# Single swaps in an antibody Fv against ribosomal silencing factor RsfS

The target was ribosomal silencing factor RsfS from Chloroflexota.

Target sequence: MNQDTPTAAIARRIVEILEEHKGEDILFLDVSEQVDFTDYFIIVSATSDRMIQALADAVQDKIRDEFKLHSKLQGVSGGGWTLIDLGDIVVHIFSPERREFYDLESLWKEAKTLLRIQ

Starting Fv, with heavy (H:) and light (L:) chains each numbered sequentially: VH: EVQLVQSGAEVKKPGESLKISCKGSGYTFTGGAFGWVRQMPGKGLEWMGIIFDDGSDTRYSPSFQGQVTISADKSITTAYLQWSSLKASDTAMYYCARSERGIPLAYWGQGTLVTVSS VL: DIVMTQTPLSSPVTLGQPASISCRSSQSLVALRIVARISWLQQRPGQPPRLLIYDASNRASGVPDRFSGSGAGTDFTLKISRVEAEDVGVYYCMQSSELPYTFGGGTKVEIK

Backbone model:
Amino acid sequence: MNQDTPTAAIARRIVEILEEHKGEDILFLDVSEQVDFTDYFIIVSATSDRMIQALADAVQDKIRDEFKLHSKLQGVSGGGWTLIDLGDIVVHIFSPERREFYDLESLWKEAKTLLRIQ
Amino acid sequence: EVQLVQSGAEVKKPGESLKISCKGSGYTFTGGAFGWVRQMPGKGLEWMGIIFDDGSDTRYSPSFQGQVTISADKSITTAYLQWSSLKASDTAMYYCARSERGIPLAYWGQGTLVTVSS
Amino acid sequence: DIVMTQTPLSSPVTLGQPASISCRSSQSLVALRIVARISWLQQRPGQPPRLLIYDASNRASGVPDRFSGSGAGTDFTLKISRVEAEDVGVYYCMQSSELPYTFGGGTKVEIK
Repeated sequence: MNQDTPTAAIARRIVEILEEHKGEDILFLDVSEQVDFTDYFIIVSATSDRMIQALADAVQDKIRDEFKLHSKLQGVSGGGWTLIDLGDIVVHIFSPERREFYDLESLWKEAKTLLRIQ
Repeated sequence: EVQLVQSGAEVKKPGESLKISCKGSGYTFTGGAFGWVRQMPGKGLEWMGIIFDDGSDTRYSPSFQGQVTISADKSITTAYLQWSSLKASDTAMYYCARSERGIPLAYWGQGTLVTVSS
Repeated sequence: DIVMTQTPLSSPVTLGQPASISCRSSQSLVALRIVARISWLQQRPGQPPRLLIYDASNRASGVPDRFSGSGAGTDFTLKISRVEAEDVGVYYCMQSSELPYTFGGGTKVEIK
């Protein structure tokens, strides 16, 4: 992670990028007290597989350009779920149907919600 | 209570077609999925595939891709497993199972025994 | 595909004593940056499978608290704190972190 920028500030920038690129129902969670492998989850809905890829590309490109941070993609775009792994920040991009199916939000119902954008 | 009721046992000859069913009841959400699991006589469990409630997406295990068809009729909450041409090696118990809200294979049907012999 | 390897194949246990079943995945389930999506199923003789544990450690509704799950990464364990006669059957682990879902080979628990 870029040592000159707080992780939370990078996560907030990711939320802005997602909103700017028409991500829907954005949920920003502090999970640092619930798990030991990351600090922040960002969960967002996208209405098509093409939109999922577009959001993932936008986040990866802008975070690399602005913070010199490289990220790894996991999952499959045709499966309605893509994960961007930044280490201390994990971004989950779902179709609405797969978001409901996997229901990751209930895993961390005890986590602190930092922001919710409908 | 969630219940899955499968169609009755089948005795078939090689080359015949077959469609077995799994009717769900006792739930109100449409964000789940039906899965099919094979258990060959005296053997363990094999995941065959899944169909999501909205019928928009069906996924197969590579071992079963092209060997069976999984489908659903959303209006009667029923999932189907279908063979166009049965083989003796298809003799097995077939279970349907329902996944809901982040809980995979949470509910199971009673099983349908399929016997294929010359 | 993720291979799930279960040990032991058979676990004969005296009534009232603990049982422990291990499951190892061929790759880390936490590498997807979610909790390990591993389930434990019970199949009593002549019956369909039943969900006991999901997401490594969560008991399904109606499952007695003598069943517990633990583990992370590639190594997972189901424990029965005091085995009862009704616990006889075959136990399967299953990963649902990625498609295709895959099962372990099963562990038979029986009373000796």

Nothing was measured at the bench; all structures and effects on binding were a model's predictions.

## Round 1: L:R33H

Swapping arginine for histidine at L:33, in CDR-L1, left predicted affinity about where it was. The histidine lay against target W81, a reasonable pairing of two flat rings. The model could not place the starting Fv reliably, so there were no arginine contacts to weigh against this one. The starting design remained the running best.

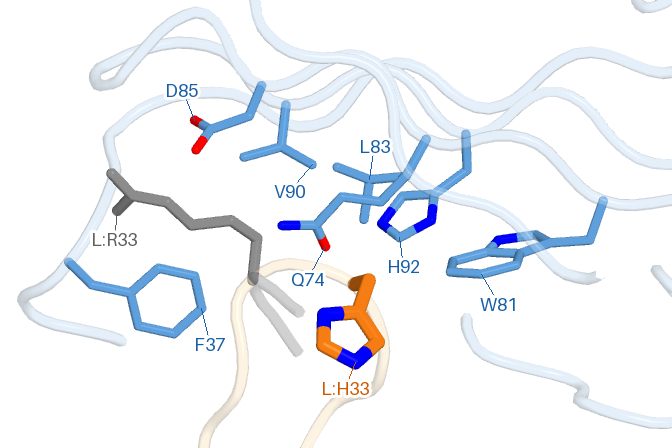
L:R33H, with the old side chain in gray, the new one in orange, and target residues including F37, W81, L83 and D85 in blue. Here and below, any dashes link polar atoms that lie close in one sampled model; the description keeps to bonds found in a majority of the models.

## Round 2: L:I34E

With glutamate replacing the neighboring CDR-L1 isoleucine, predicted affinity fell. Neither version had a dependable position on the target. A carboxylate is costly to bury where a hydrocarbon would be comfortable, but without trustworthy contacts that was only a guess at the cause.

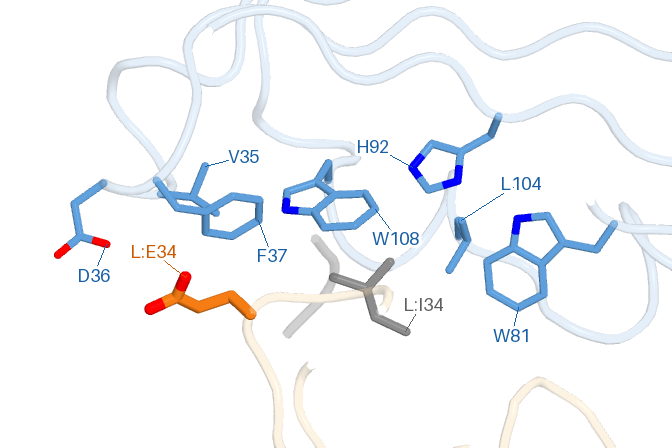
L:I34E, shown with target residues including D36, F37, W81 and L104.

## Round 3: H:G31L

Leucine in place of glycine at H:31, in CDR-H1, made the Fv less likely to bind, by the model. The swap added greasy bulk and restricted the backbone. The docking stayed uncertain, so I could not tell whether either change was responsible.

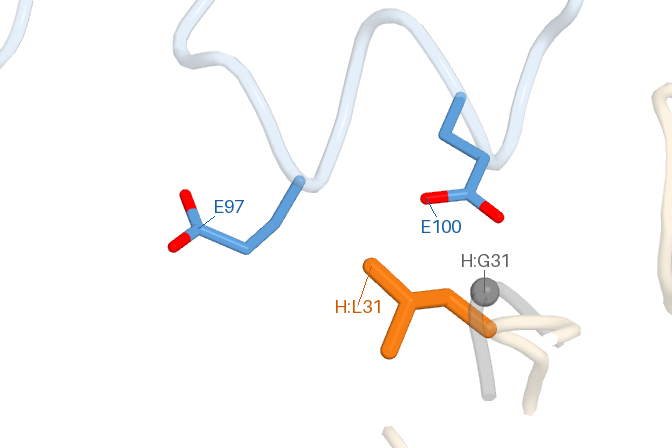
H:G31L, shown with target E97 and E100.

## Round 4: H:F52W

Enlarging the CDR-H2 phenylalanine to tryptophan lowered predicted affinity. Keeping an aromatic side chain was evidently not sufficient. The larger indole may have fitted poorly, though there was no settled complex in which to check.

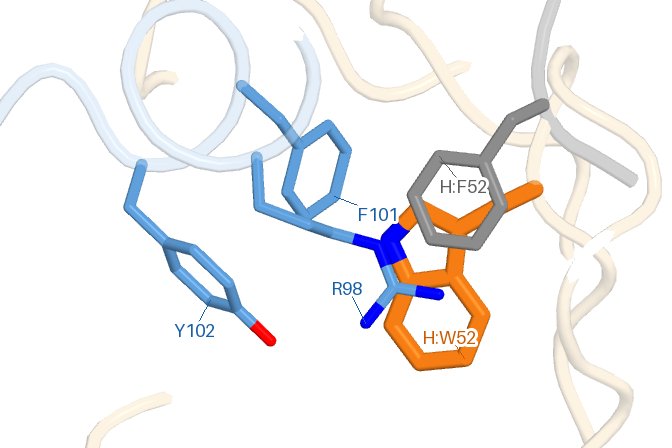
H:F52W, shown with target R98, F101 and Y102.

## Round 5: L:I34G

Back in CDR-L1, L:I34 was cut down to glycine, and predicted affinity dropped. Again the binding mode was unresolved. Since glycine carries no charge, the simplest reading that covered both this swap and the glutamate was that the isoleucine itself supplied something useful.

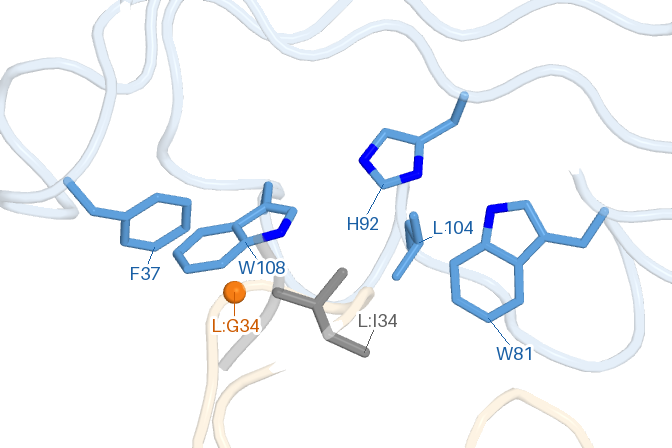
L:I34G, shown with target F37, W81, H92, L104 and W108.

## Round 6: H:R101H

The model judged the Fv less likely to bind when histidine replaced arginine at H:101, in CDR-H3. Histidine is shorter and mostly neutral, so lost reach or lost charge could have mattered. Neither complex was defined well enough to show which.

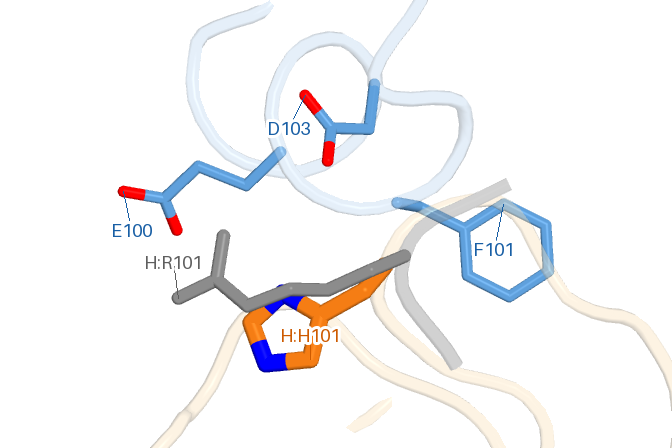
H:R101H, shown with target E100, F101 and D103.

## Round 7: L:I34N

Asparagine at L:34 also brought predicted affinity down, and the placement remained doubtful. It is roughly the size of isoleucine, but polar. Charged, minimal and neutral polar replacements had now all done worse, which suggested that this position needed a hydrophobic side chain.

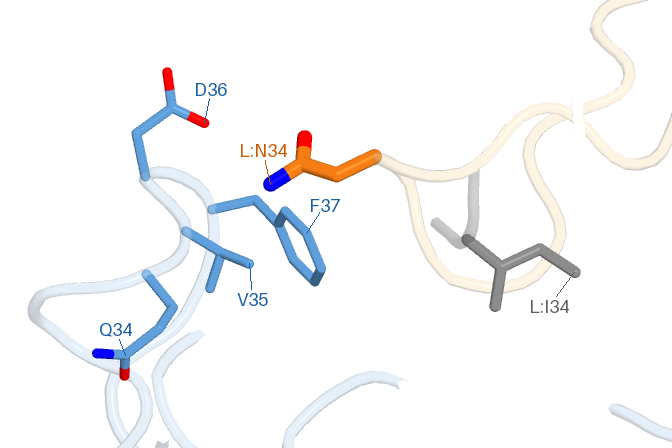
L:I34N, with the old binder laid onto the new pose and target Q34, V35, D36 and F37 drawn.

## Round 8: H:F52E

Exchanging H:F52 for glutamate made binding less likely in the model. No reliable contacts were available to explain it. With both a bigger ring and an acid disfavored, a hydrophobic ring of moderate size looked the better fit, and the running best was still the starting design.

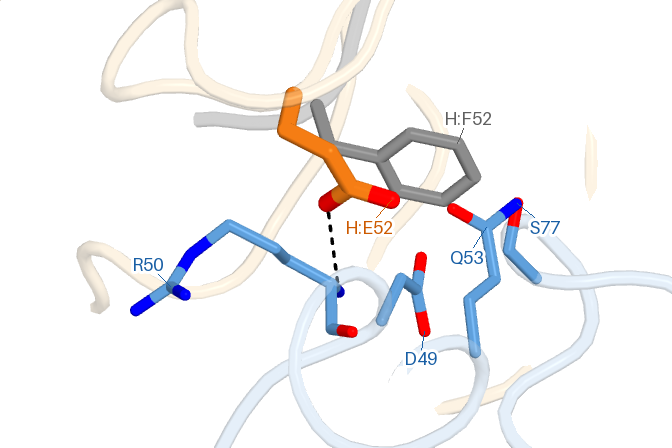
H:F52E, with the old binder laid onto the new pose and target D49, R50, Q53 and S77 drawn.

## Round 9: H:G31S

When H:G31 became serine, predicted affinity rose. The Fv now took up a definite position, in which the serine rested against target E97 and E100 and hydrogen-bonded to E100. A small hydroxyl donor suits this acidic stretch of helix, which may also explain why leucine, bulky and unable to make that side-chain bond, had done worse. H:G31S was carried forward as the running best.

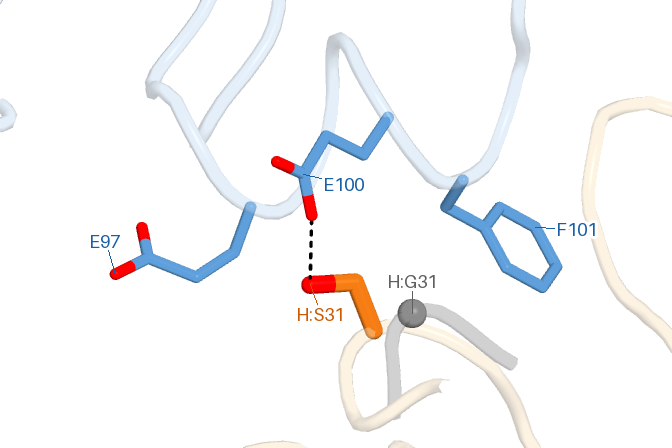
H:G31S, shown with target E97, E100 and F101.

## Round 10: H:G102M

Putting methionine at H:102, in CDR-H3, sent predicted affinity sharply down. The glycine had made a main-chain hydrogen bond to the backbone of target F101; with methionine, the model could no longer dock the Fv with confidence. Such a close approach between backbones probably left no room for a long side chain, or required a conformation that glycine adopts more easily.

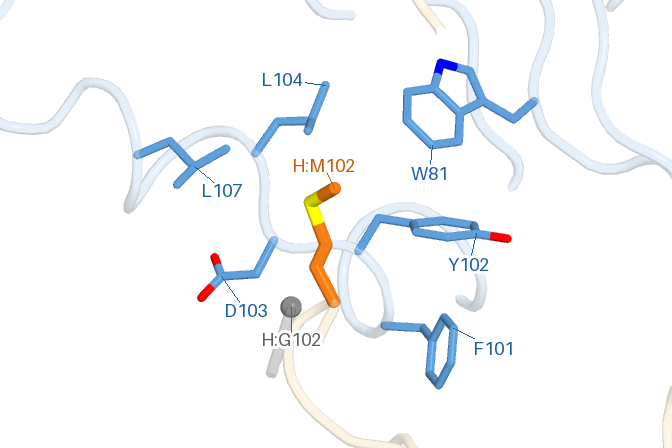
H:G102M, shown with target residues including F101, Y102, D103 and L104.

## Round 11: L:L29D

Aspartate for leucine at L:29, in CDR-L1, made the Fv far more likely to bind, by the model. The leucine had had no consistent partner on the target, and the aspartate only grazed target Q74, so direct contact did not account for the gain.

The changes lay elsewhere. L:R37 gained a hydrogen bond to the backbone of target Y102 and settled against target L107. Meanwhile L:V35 left L107, L:V30 left target F37, and H:R101 lost its main-chain hydrogen bond to target F101. My inference was that a polar residue here let CDR-L1 sit differently and shifted the interface. The running best became H:G31S/L:L29D.

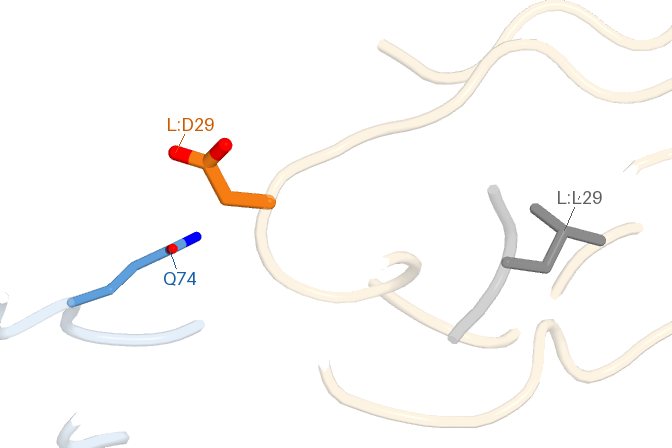
L:L29D, with the old binder laid onto the new pose and target Q74 drawn.

## Round 12: L:I34G

Glycine was tried at L:34 again, now on H:G31S/L:L29D, and predicted affinity fell steeply. The isoleucine had leaned on target L104, whereas glycine found no lasting contact. More distant packing went too: H:R59 with target G78, L:R33 with target D85, and L:L99 with target S77. That pattern suggested a hydrophobic anchor that helped seat both chains, consistent with every earlier swap at this position.

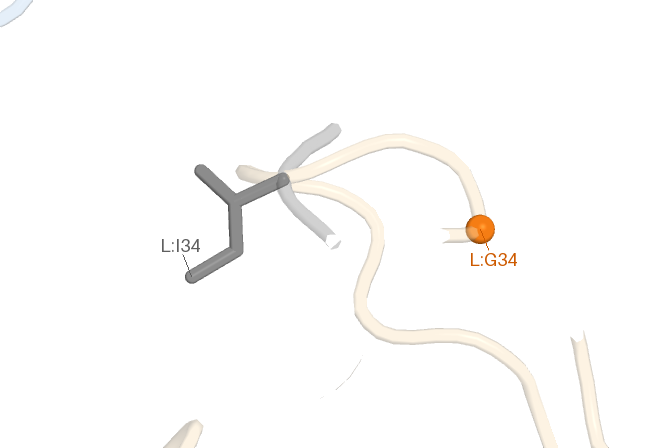
L:I34G, with the old binder laid onto the new pose and no target residue near enough to draw.

## Round 13: L:S97T

Changing serine to threonine at L:97, in CDR-L3, raised predicted affinity. Both residues merely brushed target W81, and the gains appeared in CDR-L1. L:D29 and L:V30 came to rest on target F37, and L:R33 gained a hydrogen bond to the backbone of target G87. Threonine keeps the hydroxyl and adds a methyl branch, which may have steadied the light-chain loops against each other. The swap was kept, making H:G31S/L:L29D/L:S97T the running best.

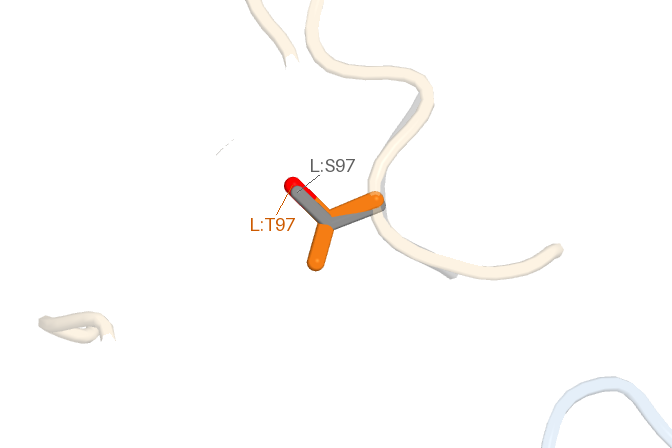
L:S97T, with no target residue near enough to draw.

## Round 14: H:A33I

With isoleucine replacing alanine at H:33 in CDR-H1, the Fv became much less likely to bind, by the model. The alanine methyl had sat against target F101, and after the swap no dependable binding mode remained. The space beside that ring was probably already filled, so a larger branched side chain would have pushed the surfaces apart.

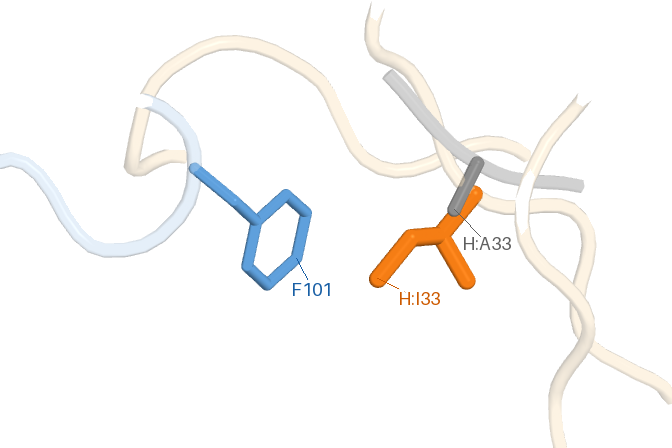
H:A33I, shown with target F101.

## Round 15: L:R33G

Reducing L:R33 to glycine lowered predicted affinity. The arginine had formed a salt bridge with target D85, hydrogen-bonded to the backbones of target F37 and G87, and lain along F37, L83 and D85. Glycine kept only glancing contact with target F37, L83 and V90.

Arginine suits such a mixed patch, having an aliphatic stem and a charged tip. Histidine had made little difference in the starting design, however, so the loss may have reflected missing bulk as much as missing charge.

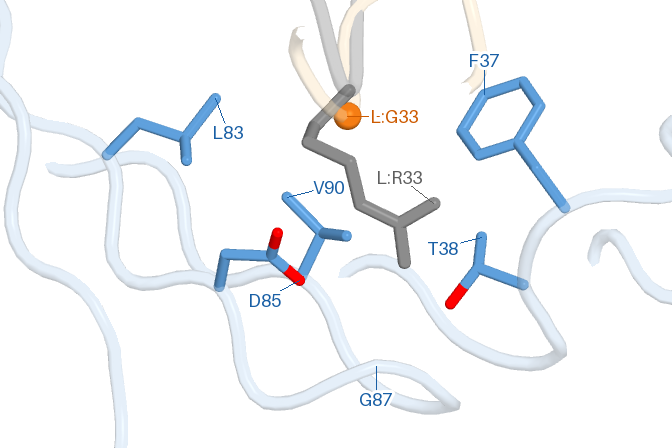
L:R33G, shown with target residues including F37, L83, D85 and G87.

## Round 16: L:L99Y

When tyrosine replaced leucine at L:99, in CDR-L3, predicted affinity fell. The leucine had nestled against target S77 and hydrogen-bonded to it through its own backbone. Tyrosine bonded to target Y102 instead. L:R33 picked up target V90, while L:I34 moved off target V76, W81 and L83 and onto L104. The new contacts apparently did not repay the loss of the old ones, and the swap was dropped.

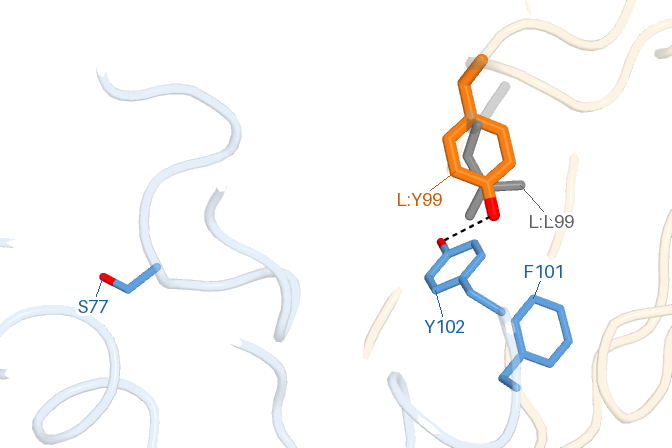
L:L99Y, shown with target S77, F101 and Y102.

## The resulting design: H:G31S/L:L29D/L:S97T

The overall best was H:G31S/L:L29D/L:S97T. The model placed it confidently and found it far more likely to bind than the starting Fv.

Final sequence: VH: EVQLVQSGAEVKKPGESLKISCKGSGYTFTSGAFGWVRQMPGKGLEWMGIIFDDGSDTRYSPSFQGQVTISADKSITTAYLQWSSLKASDTAMYYCARSERGIPLAYWGQGTLVTVSS VL: DIVMTQTPLSSPVTLGQPASISCRSSQSDVALRIVARISWLQQRPGQPPRLLIYDASNRASGVPDRFSGSGAGTDFTLKISRVEAEDVGVYYCMQSTELPYTFGGGTKVEIK

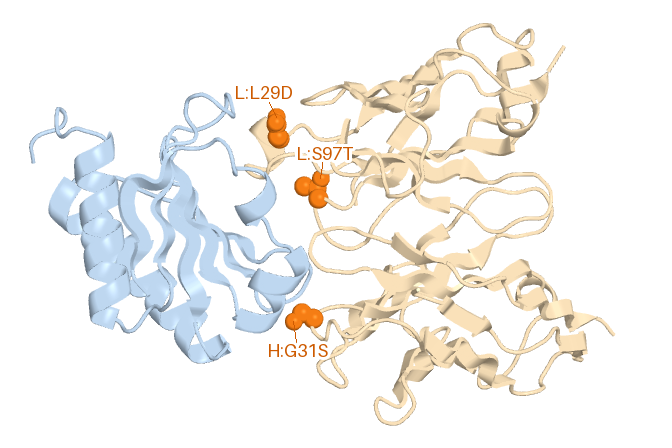
The whole final complex, with the target in pale blue, the binder in pale orange, and the side chains of H:G31S/L:L29D/L:S97T as orange spheres.

## What RsfS wanted from a binder

On the heavy-chain side, the predictions favored a close fit around target F101: a small residue at H:33, glycine at H:102 for the backbone hydrogen bond, and phenylalanine at H:52 against target R98 and F101. The charged residues of that helix took complementary partners, with H:S31 donating a hydrogen bond to target E100 and H:R101 forming a salt bridge to it. H:D54 and H:D57 paired with target R98, although neither was varied.

On the light-chain side, the predictions favored a hydrophobic L:I34 on target V76, W81 and L83, a substantial side chain at L:33, where arginine reached target D85, and leucine at L:99 beside target S77. Aspartate at L:29 and threonine at L:97 seemed to help mainly indirectly, the aspartate despite ending up near the like charge of target D36.

The predictions argued against added bulk at H:33 or H:102, leucine at H:31, tryptophan or glutamate at H:52, and histidine at H:101. In the light chain they disfavored polar residues at L:34, glycine at L:33 or L:34, and tyrosine at L:99.